Mutational analysis of a nanobody designed against a DcrB-related protein

The target is a DcrB-related protein from Pectobacteriaceae, or possibly one domain of it: MSGYIDRQLDLMTQHFKGWKTQAREAIWLGNNILEGESLQASYIRDGQRIWQQQAVFALDSVQILVFTLSKTAAPSAADESRFNALLGSFTFNQ

The starting nanobody, numbered sequentially along the chain, is: QVQLQESGGGLVQPGGSLRLSCAASGDIFRIFLMGWYRQSPGKQRELVATIYFLGQTDHVYSVKGRFTISRENAKNAWYLQMNSLKPEDTGVYYCHALDFDKRHSWGQGTQVTVSS

In silico complex, binder last:
Amino acid sequence: MSGYIDRQLDLMTQHFKGWKTQAREAIWLGNNILEGESLQASYIRDGQRIWQQQAVFALDSVQILVFTLSKTAAPSAADESRFNALLGSFTFNQ
Amino acid sequence: QVQLQESGGGLVQPGGSLRLSCAASGDIFRIFLMGWYRQSPGKQRELVATIYFLGQTDHVYSVKGRFTISRENAKNAWYLQMNSLKPEDTGVYYCHALDFDKRHSWGQGTQVTVSS
């Protein structure tokens, strides 16, 4: 997973003007169900900076789950708390 | 390698809507970006919209505001919602994926015809 995200971010830097990865941390889906990575990144689009909060998890050898929030302003502490709460509340249908 | 299969094309009147779907199978962990291209008779295949694995989207000027690309991670599928269709949108639409080694994968294409 980490090497996969490294490759994605390297290519994003090549494809997006002004790409910045502000934060990258290990994170858990649900109640310690699955470890993945969270990302906070931004880039310039049409003269405006777009911020994204993302979390990436490998479900198995062929499936990846990505959660994303986008906005035109830097994420607030409340935004981060809400995103983390969303991830922590996740459960599988089984 | 990645296999792609389109669906959702058809005949629609000007001003109408269609939703194209692309299902991916195979070595999907190598995909960096996904997208839709279209080809009108006698012309080269042209980019319509792109979605990056991390969720960023891009649309060509001629479809901005009318077409929306989206992705459903758990189903390894992406979509093109086409609204306010015009006769010039007529063509064969191909779903597309680009992997980390710069290899392109294409579907067989689905026909979209906008005509009164």
């Amino acid at each position: 997973m980490s090497g996969y995200i490294d490759r994605q971010l390297d290519l994003m830097t090549q494809h997006f003007k002004g790409w910045k990865t502000q934060a990258r941390e290990a994170i858990w889906l649900g109640n310690n169900i699955l470890e993945g990575e969270s990302l906070q990144a931004s880039y310039i689009r049409d003269g405006q900076r777009i911020w994204q909060q993302q979390a990436v998890f490998a479900l198995d050898s062929v499936q990846i789950l990505v959660f994303t929030l986008s906005k035109t302003a830097a994420p607030s502490a409340a935004d981060e708390s809400r995103f983390n709460a969303l991830l922590g509340s996740f459960t599988f249908n089984q | 390698q990645v296999q792609l299969q389109e669906s959702g094309g058809g005949l629609v009147q000007p001003g109408g809507s269609l939703r194209l779907s692309c299902a991916a199978s195979g070595d999907i962990f190598r995909i960096f970006l996904m997208g839709w291209y279209r080809q009108s008779p006698g012309k080269q295949r042209e980019l319509v919209a792109t979605i990056y694995f991390l969720g960023q989207t891009d649309h060509v000027y001629s479809v901005k505001g009318r077409f929306t690309i989206s992705r459903e991670n758990a189903k390894n599928a992406w979509y093109l919602q086409m609204n306010s269709l015009k006769p010039e949108d007529t063509g064969v639409y191909y779903c597309h994926a680009l992997d980390f080694d710069k290899r392109h994968s294409w579907g067989q294409g689905t026909q979209v015809t906008v005509s009164s």

All structures and effects described here are predicted, and none rests on a binding measurement.

The first variant, F29D, is predicted to impair binding relative to the starting design. Phe29 in CDR1 lies against target Ser61, Val62 and Ile64, and the aspartate variant cannot be placed reliably. A short, charged side chain probably suits this largely nonpolar patch poorly.

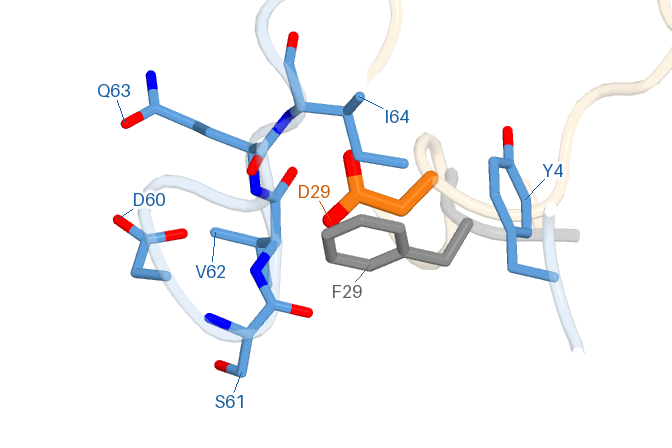
F29D laid onto the earlier design's pose, with the old side chain gray, the new one orange and target residues, including Ser61, Val62 and Ile64, blue. Here and below, any dashes link polar atoms that lie close in one sampled model; a bond that most other predictions lack is treated as absent in the text.

Combining Q56E with D99S is computed to be unfavorable. Gln56 in CDR2 sits among target Met12, Phe16 and Tyr43 and hydrogen-bonds to target Gln52, whereas Asp99 in CDR3 has no stable contact. Burying a charge at position 56 is a plausible cost, but the variant's pose is uncertain and neither mutation is tested alone.

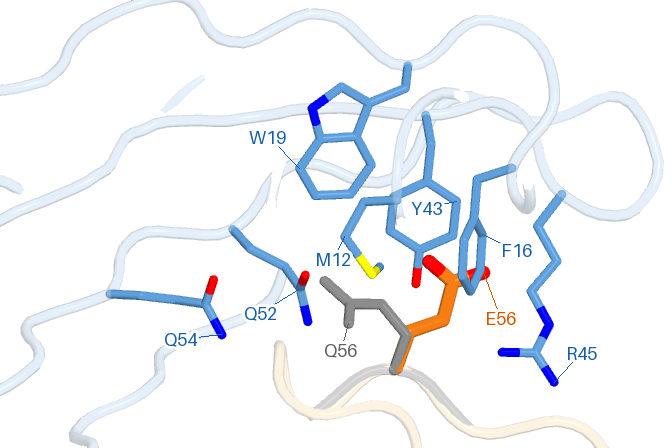
Q56E laid onto the earlier design's pose, near target Met12, Phe16, Tyr43 and Gln52.

A variant carrying F29G and D58T is less likely to bind, by the model. It gives up the ring that meets target Val62 and Ile64, as well as the CDR2 carboxylate that pairs with target Arg45. No dependable pose emerges, and either loss could be responsible.

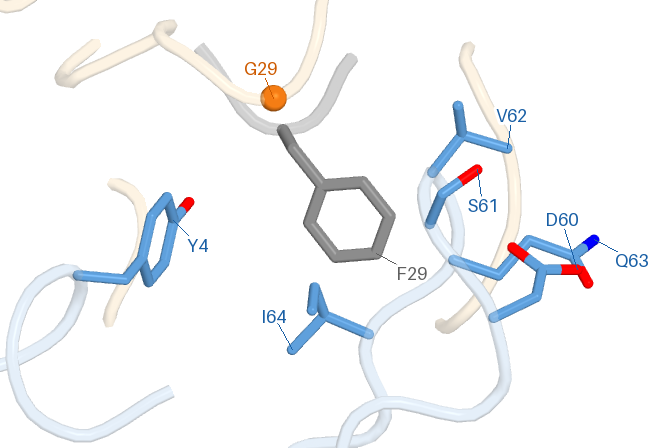
F29G beside target Ser61, Val62 and Ile64.

Together, F32L and F53L leave predicted binding about the same. Leu32 keeps target Leu11 but exchanges Met12 and His15 for Arg7, while Leu53 keeps target Gln8 and Ile64 and loses Tyr4 and Val66. Both leucines gain backbone hydrogen bonds to target Gln8, which may offset the lost aromatic packing. The starting design remains the running best.

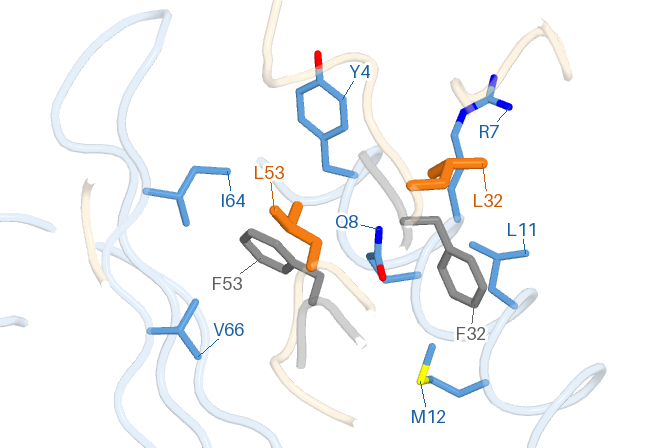
F32L and F53L with target Arg7, Gln8, Leu11 and Ile64.

F53V is predicted to improve binding. Phe53 touches target Tyr4, Gln8, Ile64 and Val66, and the valine retains only Gln8. Elsewhere, however, binder Phe29 reaches target Ala58, binder Leu54 moves from target Leu39 to Gln8, and framework Arg71 hydrogen-bonds to the backbone of target Ile64. The smaller side chain may let its surroundings settle more closely. This variant becomes the running best.

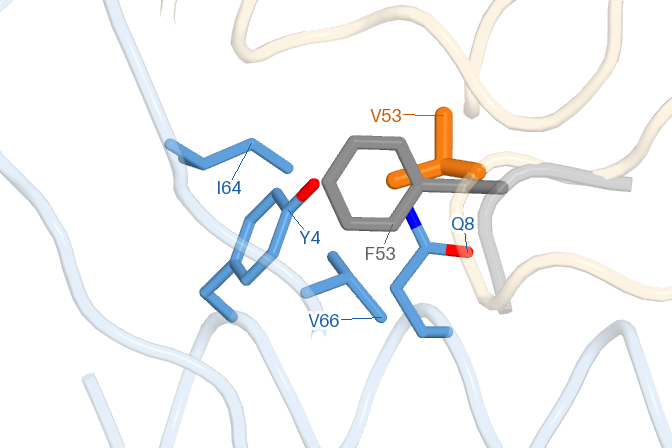
F53V among target Tyr4, Gln8, Ile64 and Val66.

On this background, F100Q is computed to be roughly neutral and is not retained. Like the CDR3 phenylalanine, the glutamine rests on target Tyr4, Arg7 and Leu11, and it adds a hydrogen bond to the Tyr4 backbone. Binder Lys102 also bonds to target Gln14. These polar gains may balance the packing on target Gln8 lost at binder positions 53, 54 and 100.

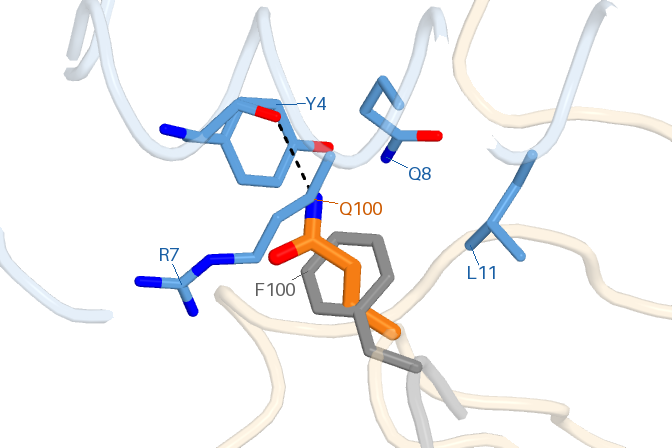
F100Q facing target Tyr4, Arg7, Gln8 and Leu11.

The pair F32P and Y52F is expected to reduce affinity. Binder Phe32 and Tyr52 jointly cover target Leu11, Met12, His15 and Phe16. Proline removes a ring and constrains the backbone, and phenylalanine lacks the tyrosine hydroxyl. With no reliable pose for the variant, the cause stays open.

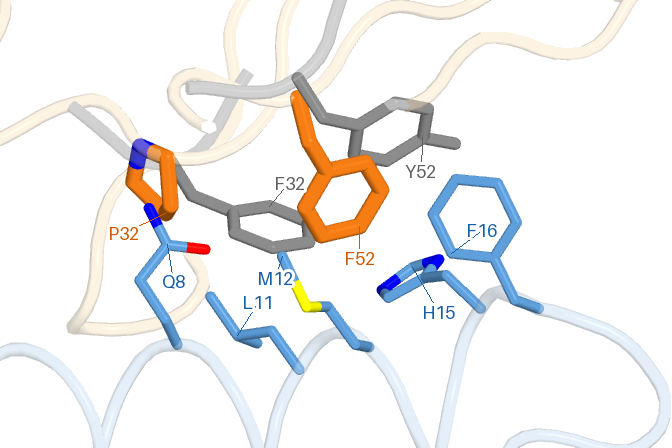
F32P and Y52F with target Leu11, Met12, His15 and Phe16.

V53I with F100L is predicted to stabilize the complex. Ile53, one carbon larger than valine, reaches target Ile64 as well as Gln8. Leu100 gives up target Leu11 but keeps Tyr4, Arg7 and Gln8, and its backbone hydrogen-bonds to Arg7, which also gains a salt bridge with binder Asp101. Medium-sized aliphatic side chains may preserve packing while leaving room for these polar interactions. Both mutations enter the running best, their separate contributions unknown.

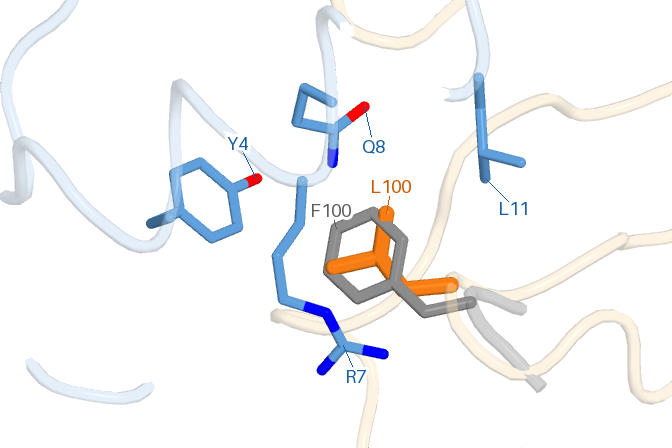
F100L facing target Tyr4, Arg7, Gln8 and Leu11.

Introducing R30M and F32Y is computed to be strongly unfavorable. Replacing binder Arg30 removes a like charge near target Arg7, which might ordinarily help, while Tyr32 adds a hydroxyl to a ring lying on target Leu11, Met12 and His15. That hydroxyl may be hard to accommodate, but the model offers no trustworthy pose to support this reading.

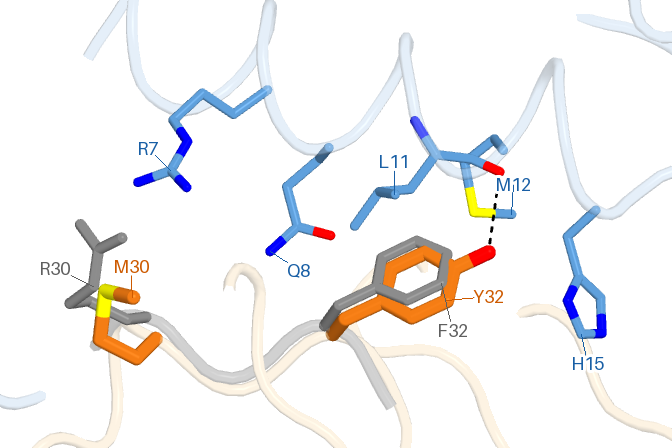
R30M and F32Y near target Arg7, Leu11, Met12 and His15.

With L54S and L100Q, the nanobody is much less likely to bind, by the model. The mutations remove leucines that contact target Met12 and target Tyr4, Arg7 and Gln8, respectively, and the pose becomes uncertain. The earlier tolerance of Gln100 casts suspicion on Ser54, although that comparison was with phenylalanine on another background.

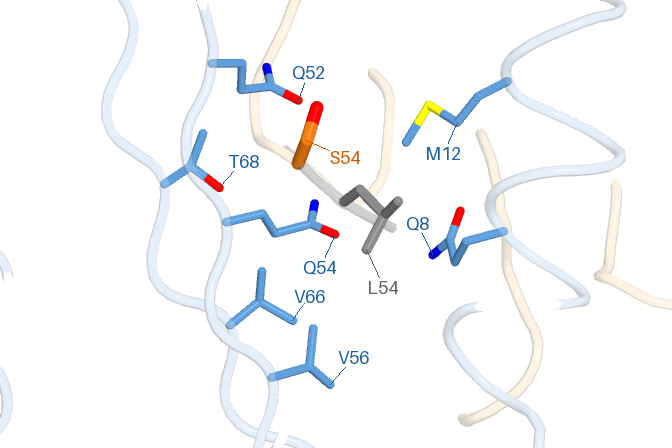
L54S surrounded by target Gln8, Met12, Gln54 and Thr68.

F29H plus F32H is predicted to impair binding severely. His29 hydrogen-bonds to the backbone of target Ser61 but loses the phenylalanine's contacts with target Tyr4, Ala58 and Ile64. His32 keeps target Leu11 and loses Met12 and His15. The smaller, more polar rings appear to cover these surfaces inadequately, though the cost cannot be divided between them.

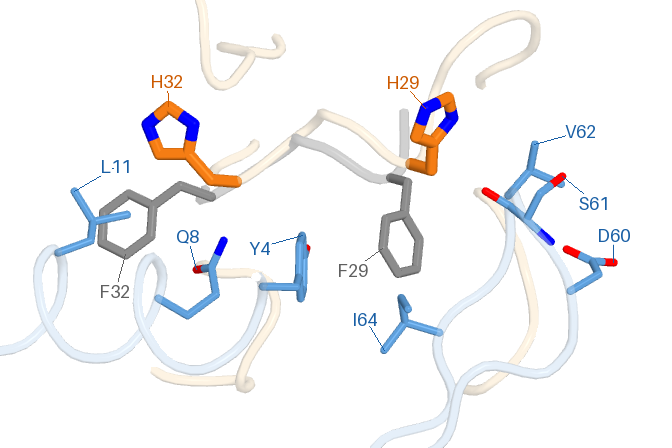
F29H and F32H with target Tyr4, Leu11, Ser61 and Ile64.

The single mutation L33I is expected to reduce affinity. Binder Leu33 only grazes target His15, and isoleucine engages it more fully, but binder Leu54 loses contact with target Met12. Branching nearer the backbone may shift neighboring residues enough to outweigh the local gain.

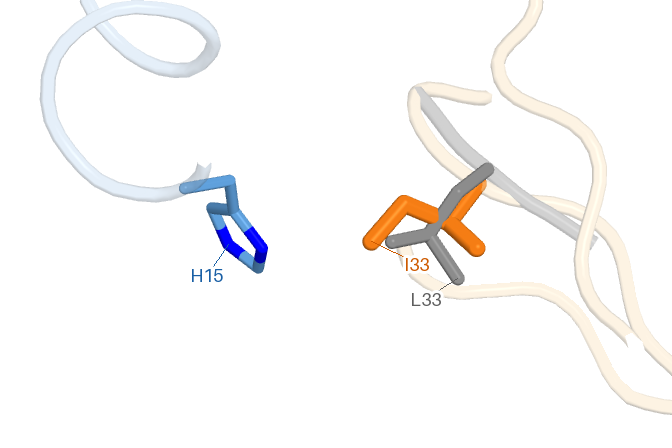
L33I next to target His15.

Pairing F29I with Y52M is predicted to destabilize the complex. Ile29 keeps target Tyr4 and Ile64 but trades Ala58 and Ser61 for Val62, and binder Ile53 slips off target Ile64. Met52 meets the same target residues as the tyrosine: Met12, His15 and Phe16. Flat rings may fit these sites better, but the contacts explain the result only partly.

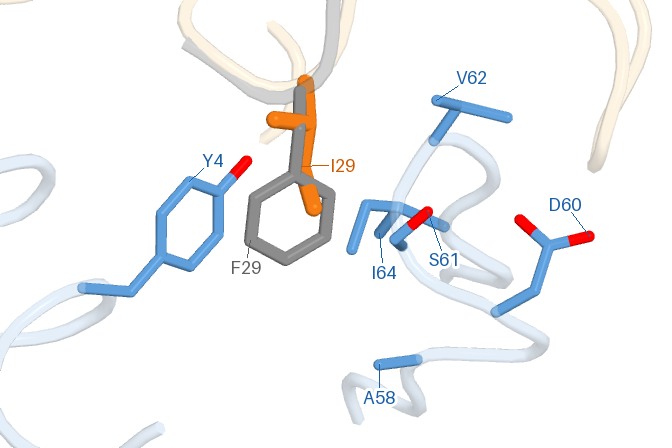
F29I beside target Tyr4, Ala58, Ser61, Val62 and Ile64.

The variant with T57L and L100G is computed to be highly unfavorable. Leu57 lies on target His15 and Phe16 but lacks the threonine's backbone hydrogen bond to target Arg45. Gly100, having no side chain, holds none of the leucine's contacts with target Tyr4, Arg7 and Gln8. Added packing in CDR2 apparently cannot make up for these losses.

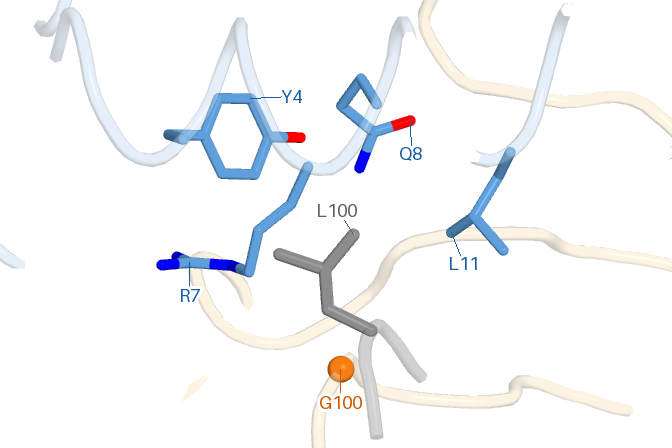
L100G facing target Tyr4, Arg7, Gln8 and Leu11.

I31V together with L100N is expected to reduce affinity sharply. Val31 loses the backbone hydrogen bond to target Gln8 and only brushes the surface. Asn100 bonds to that glutamine but, unlike leucine, packs against target Arg7 alone, and the salt bridge from binder Asp101 disappears. The shorter side chains probably loosen the hold on the target helix.

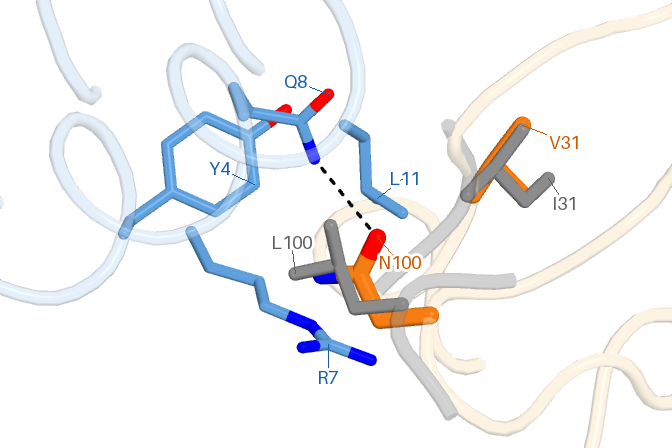
I31V and L100N with target Tyr4, Arg7, Gln8 and Leu11.

Combining I28E and M34V is predicted to improve binding greatly. Where Ile28 simply rests on target Val62, Glu28 forms a backbone-to-backbone hydrogen bond with it, lies along target Gln63 and Ile64, and bonds to the Ile64 backbone. Binder Asp27 gains contact with target Val62 and the Leu54 backbone bonds to target Thr68, although some contacts with the target helix lapse. Closer pairing of CDR1 with the target backbone is a plausible explanation. Binder residue 34 has no stable target contact before or after, but could contribute by reshaping the loop. Both mutations are carried into the running best.

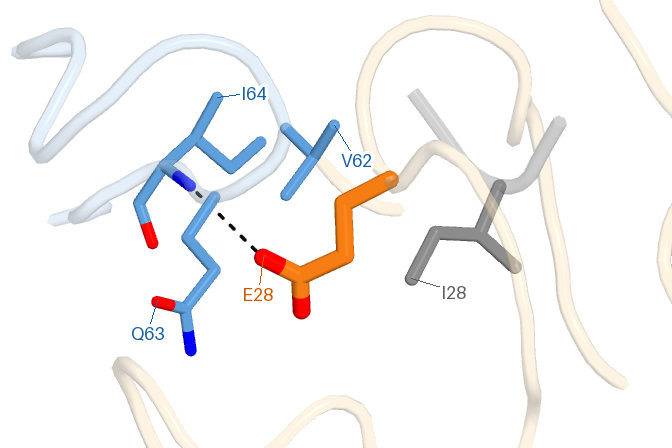
I28E alongside target Val62, Gln63 and Ile64.

I53M makes little difference to predicted binding and is not kept. Methionine touches target Ile64 as isoleucine does, while framework Ala74 loses its backbone hydrogen bond to target Gln63. The position seems to accept different nonpolar side chains of similar volume.

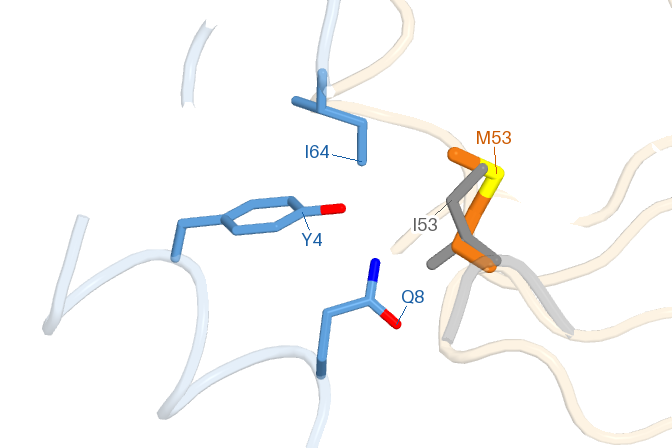
I53M among target Tyr4, Gln8 and Ile64.

Y52Q makes the nanobody far less likely to bind, by the model. The tyrosine spans target Met12, His15 and Phe16, and the glutamine variant finds no well-defined pose. A flexible polar side chain presumably cannot replace a broad ring against these sulfur-containing and aromatic neighbors.

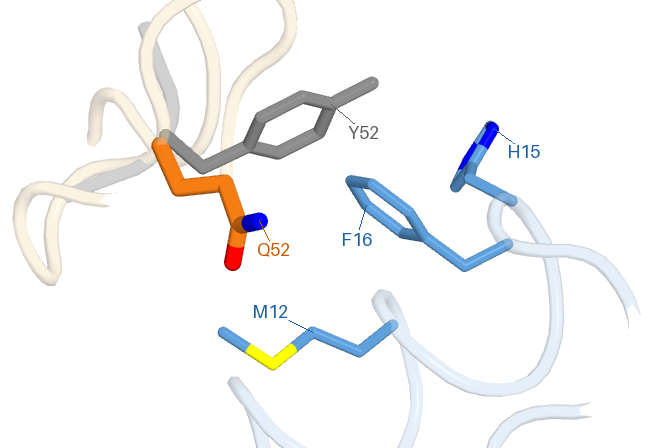
Y52Q opposite target Met12, His15 and Phe16.

Q56W is predicted to destabilize the complex. Tryptophan keeps the glutamine's contacts, including the hydrogen bond to target Gln52, and extends to target Trp19, Ala41 and Gln54. However, binder Leu54 loses its backbone hydrogen bonds to target Gln54 and Thr68, and binder Glu28 no longer packs against target Ile64. The bulky ring may fill its site at the price of displacing the adjacent backbone.

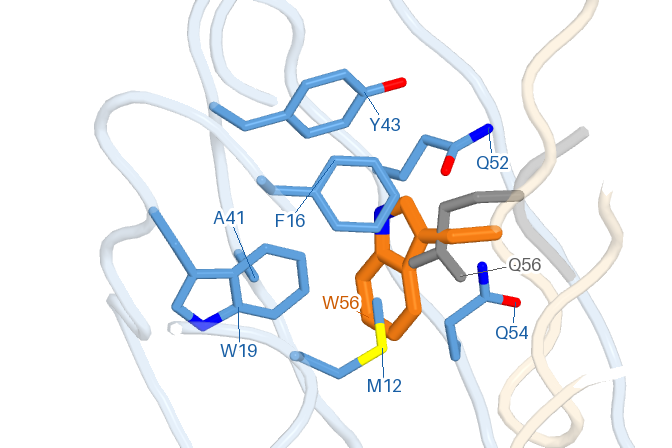
Q56W surrounded by target Met12, Phe16, Trp19, Tyr43, Gln52 and Gln54.

The best design overall carries I28E, M34V, F53I and F100L, and is predicted to bind far better than the starting nanobody: QVQLQESGGGLVQPGGSLRLSCAASGDEFRIFLVGWYRQSPGKQRELVATIYILGQTDHVYSVKGRFTISRENAKNAWYLQMNSLKPEDTGVYYCHALDLDKRHSWGQGTQVTVSS

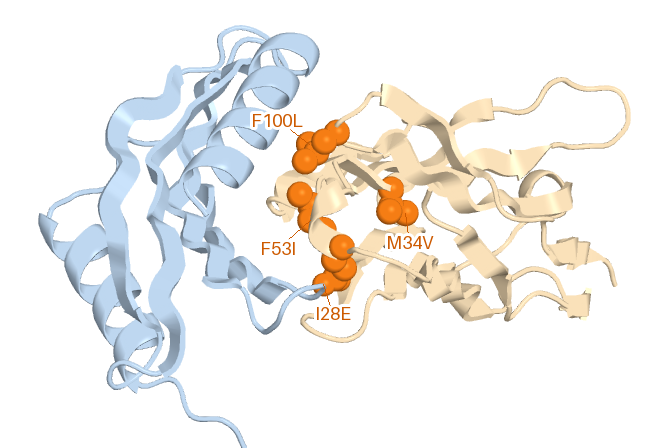
The whole final complex, with the target pale blue, the binder pale orange and side chains that differ from the start as orange spheres.

The predictions favor a binder that covers the target's helical surface from Tyr4 to His15 while hydrogen-bonding along target Val62 to Val66. Aromatic binder residues supply much of the packing: Phe29 between target Tyr4 and the loop around Ser61, and Phe32 and Tyr52 over target Leu11, Met12, His15 and Phe16. Glu28, favored in combination with Val34, joins framework Arg71 and Asn73 in bonding to the target backbone. In CDR2, the model prefers a moderate aliphatic side chain at 53 and glutamine at 56, with the backbones of Leu54 and Thr57 bonded to the target strands. In CDR3, position 100 appears to need enough length to reach target Tyr4 and Arg7, as leucine does, with Asp101 pairing with that arginine.

The predictions argue against aspartate at binder position 29, isoleucine at 33, glutamine at 52 and tryptophan at 56. On the evidence of paired mutations only, they also disfavor glycine or histidine at 29, proline or more polar rings at 32, serine at 54, and glycine or asparagine at 100. Extra packing is not favored where it comes at the expense of the CDR2 backbone hydrogen bonds.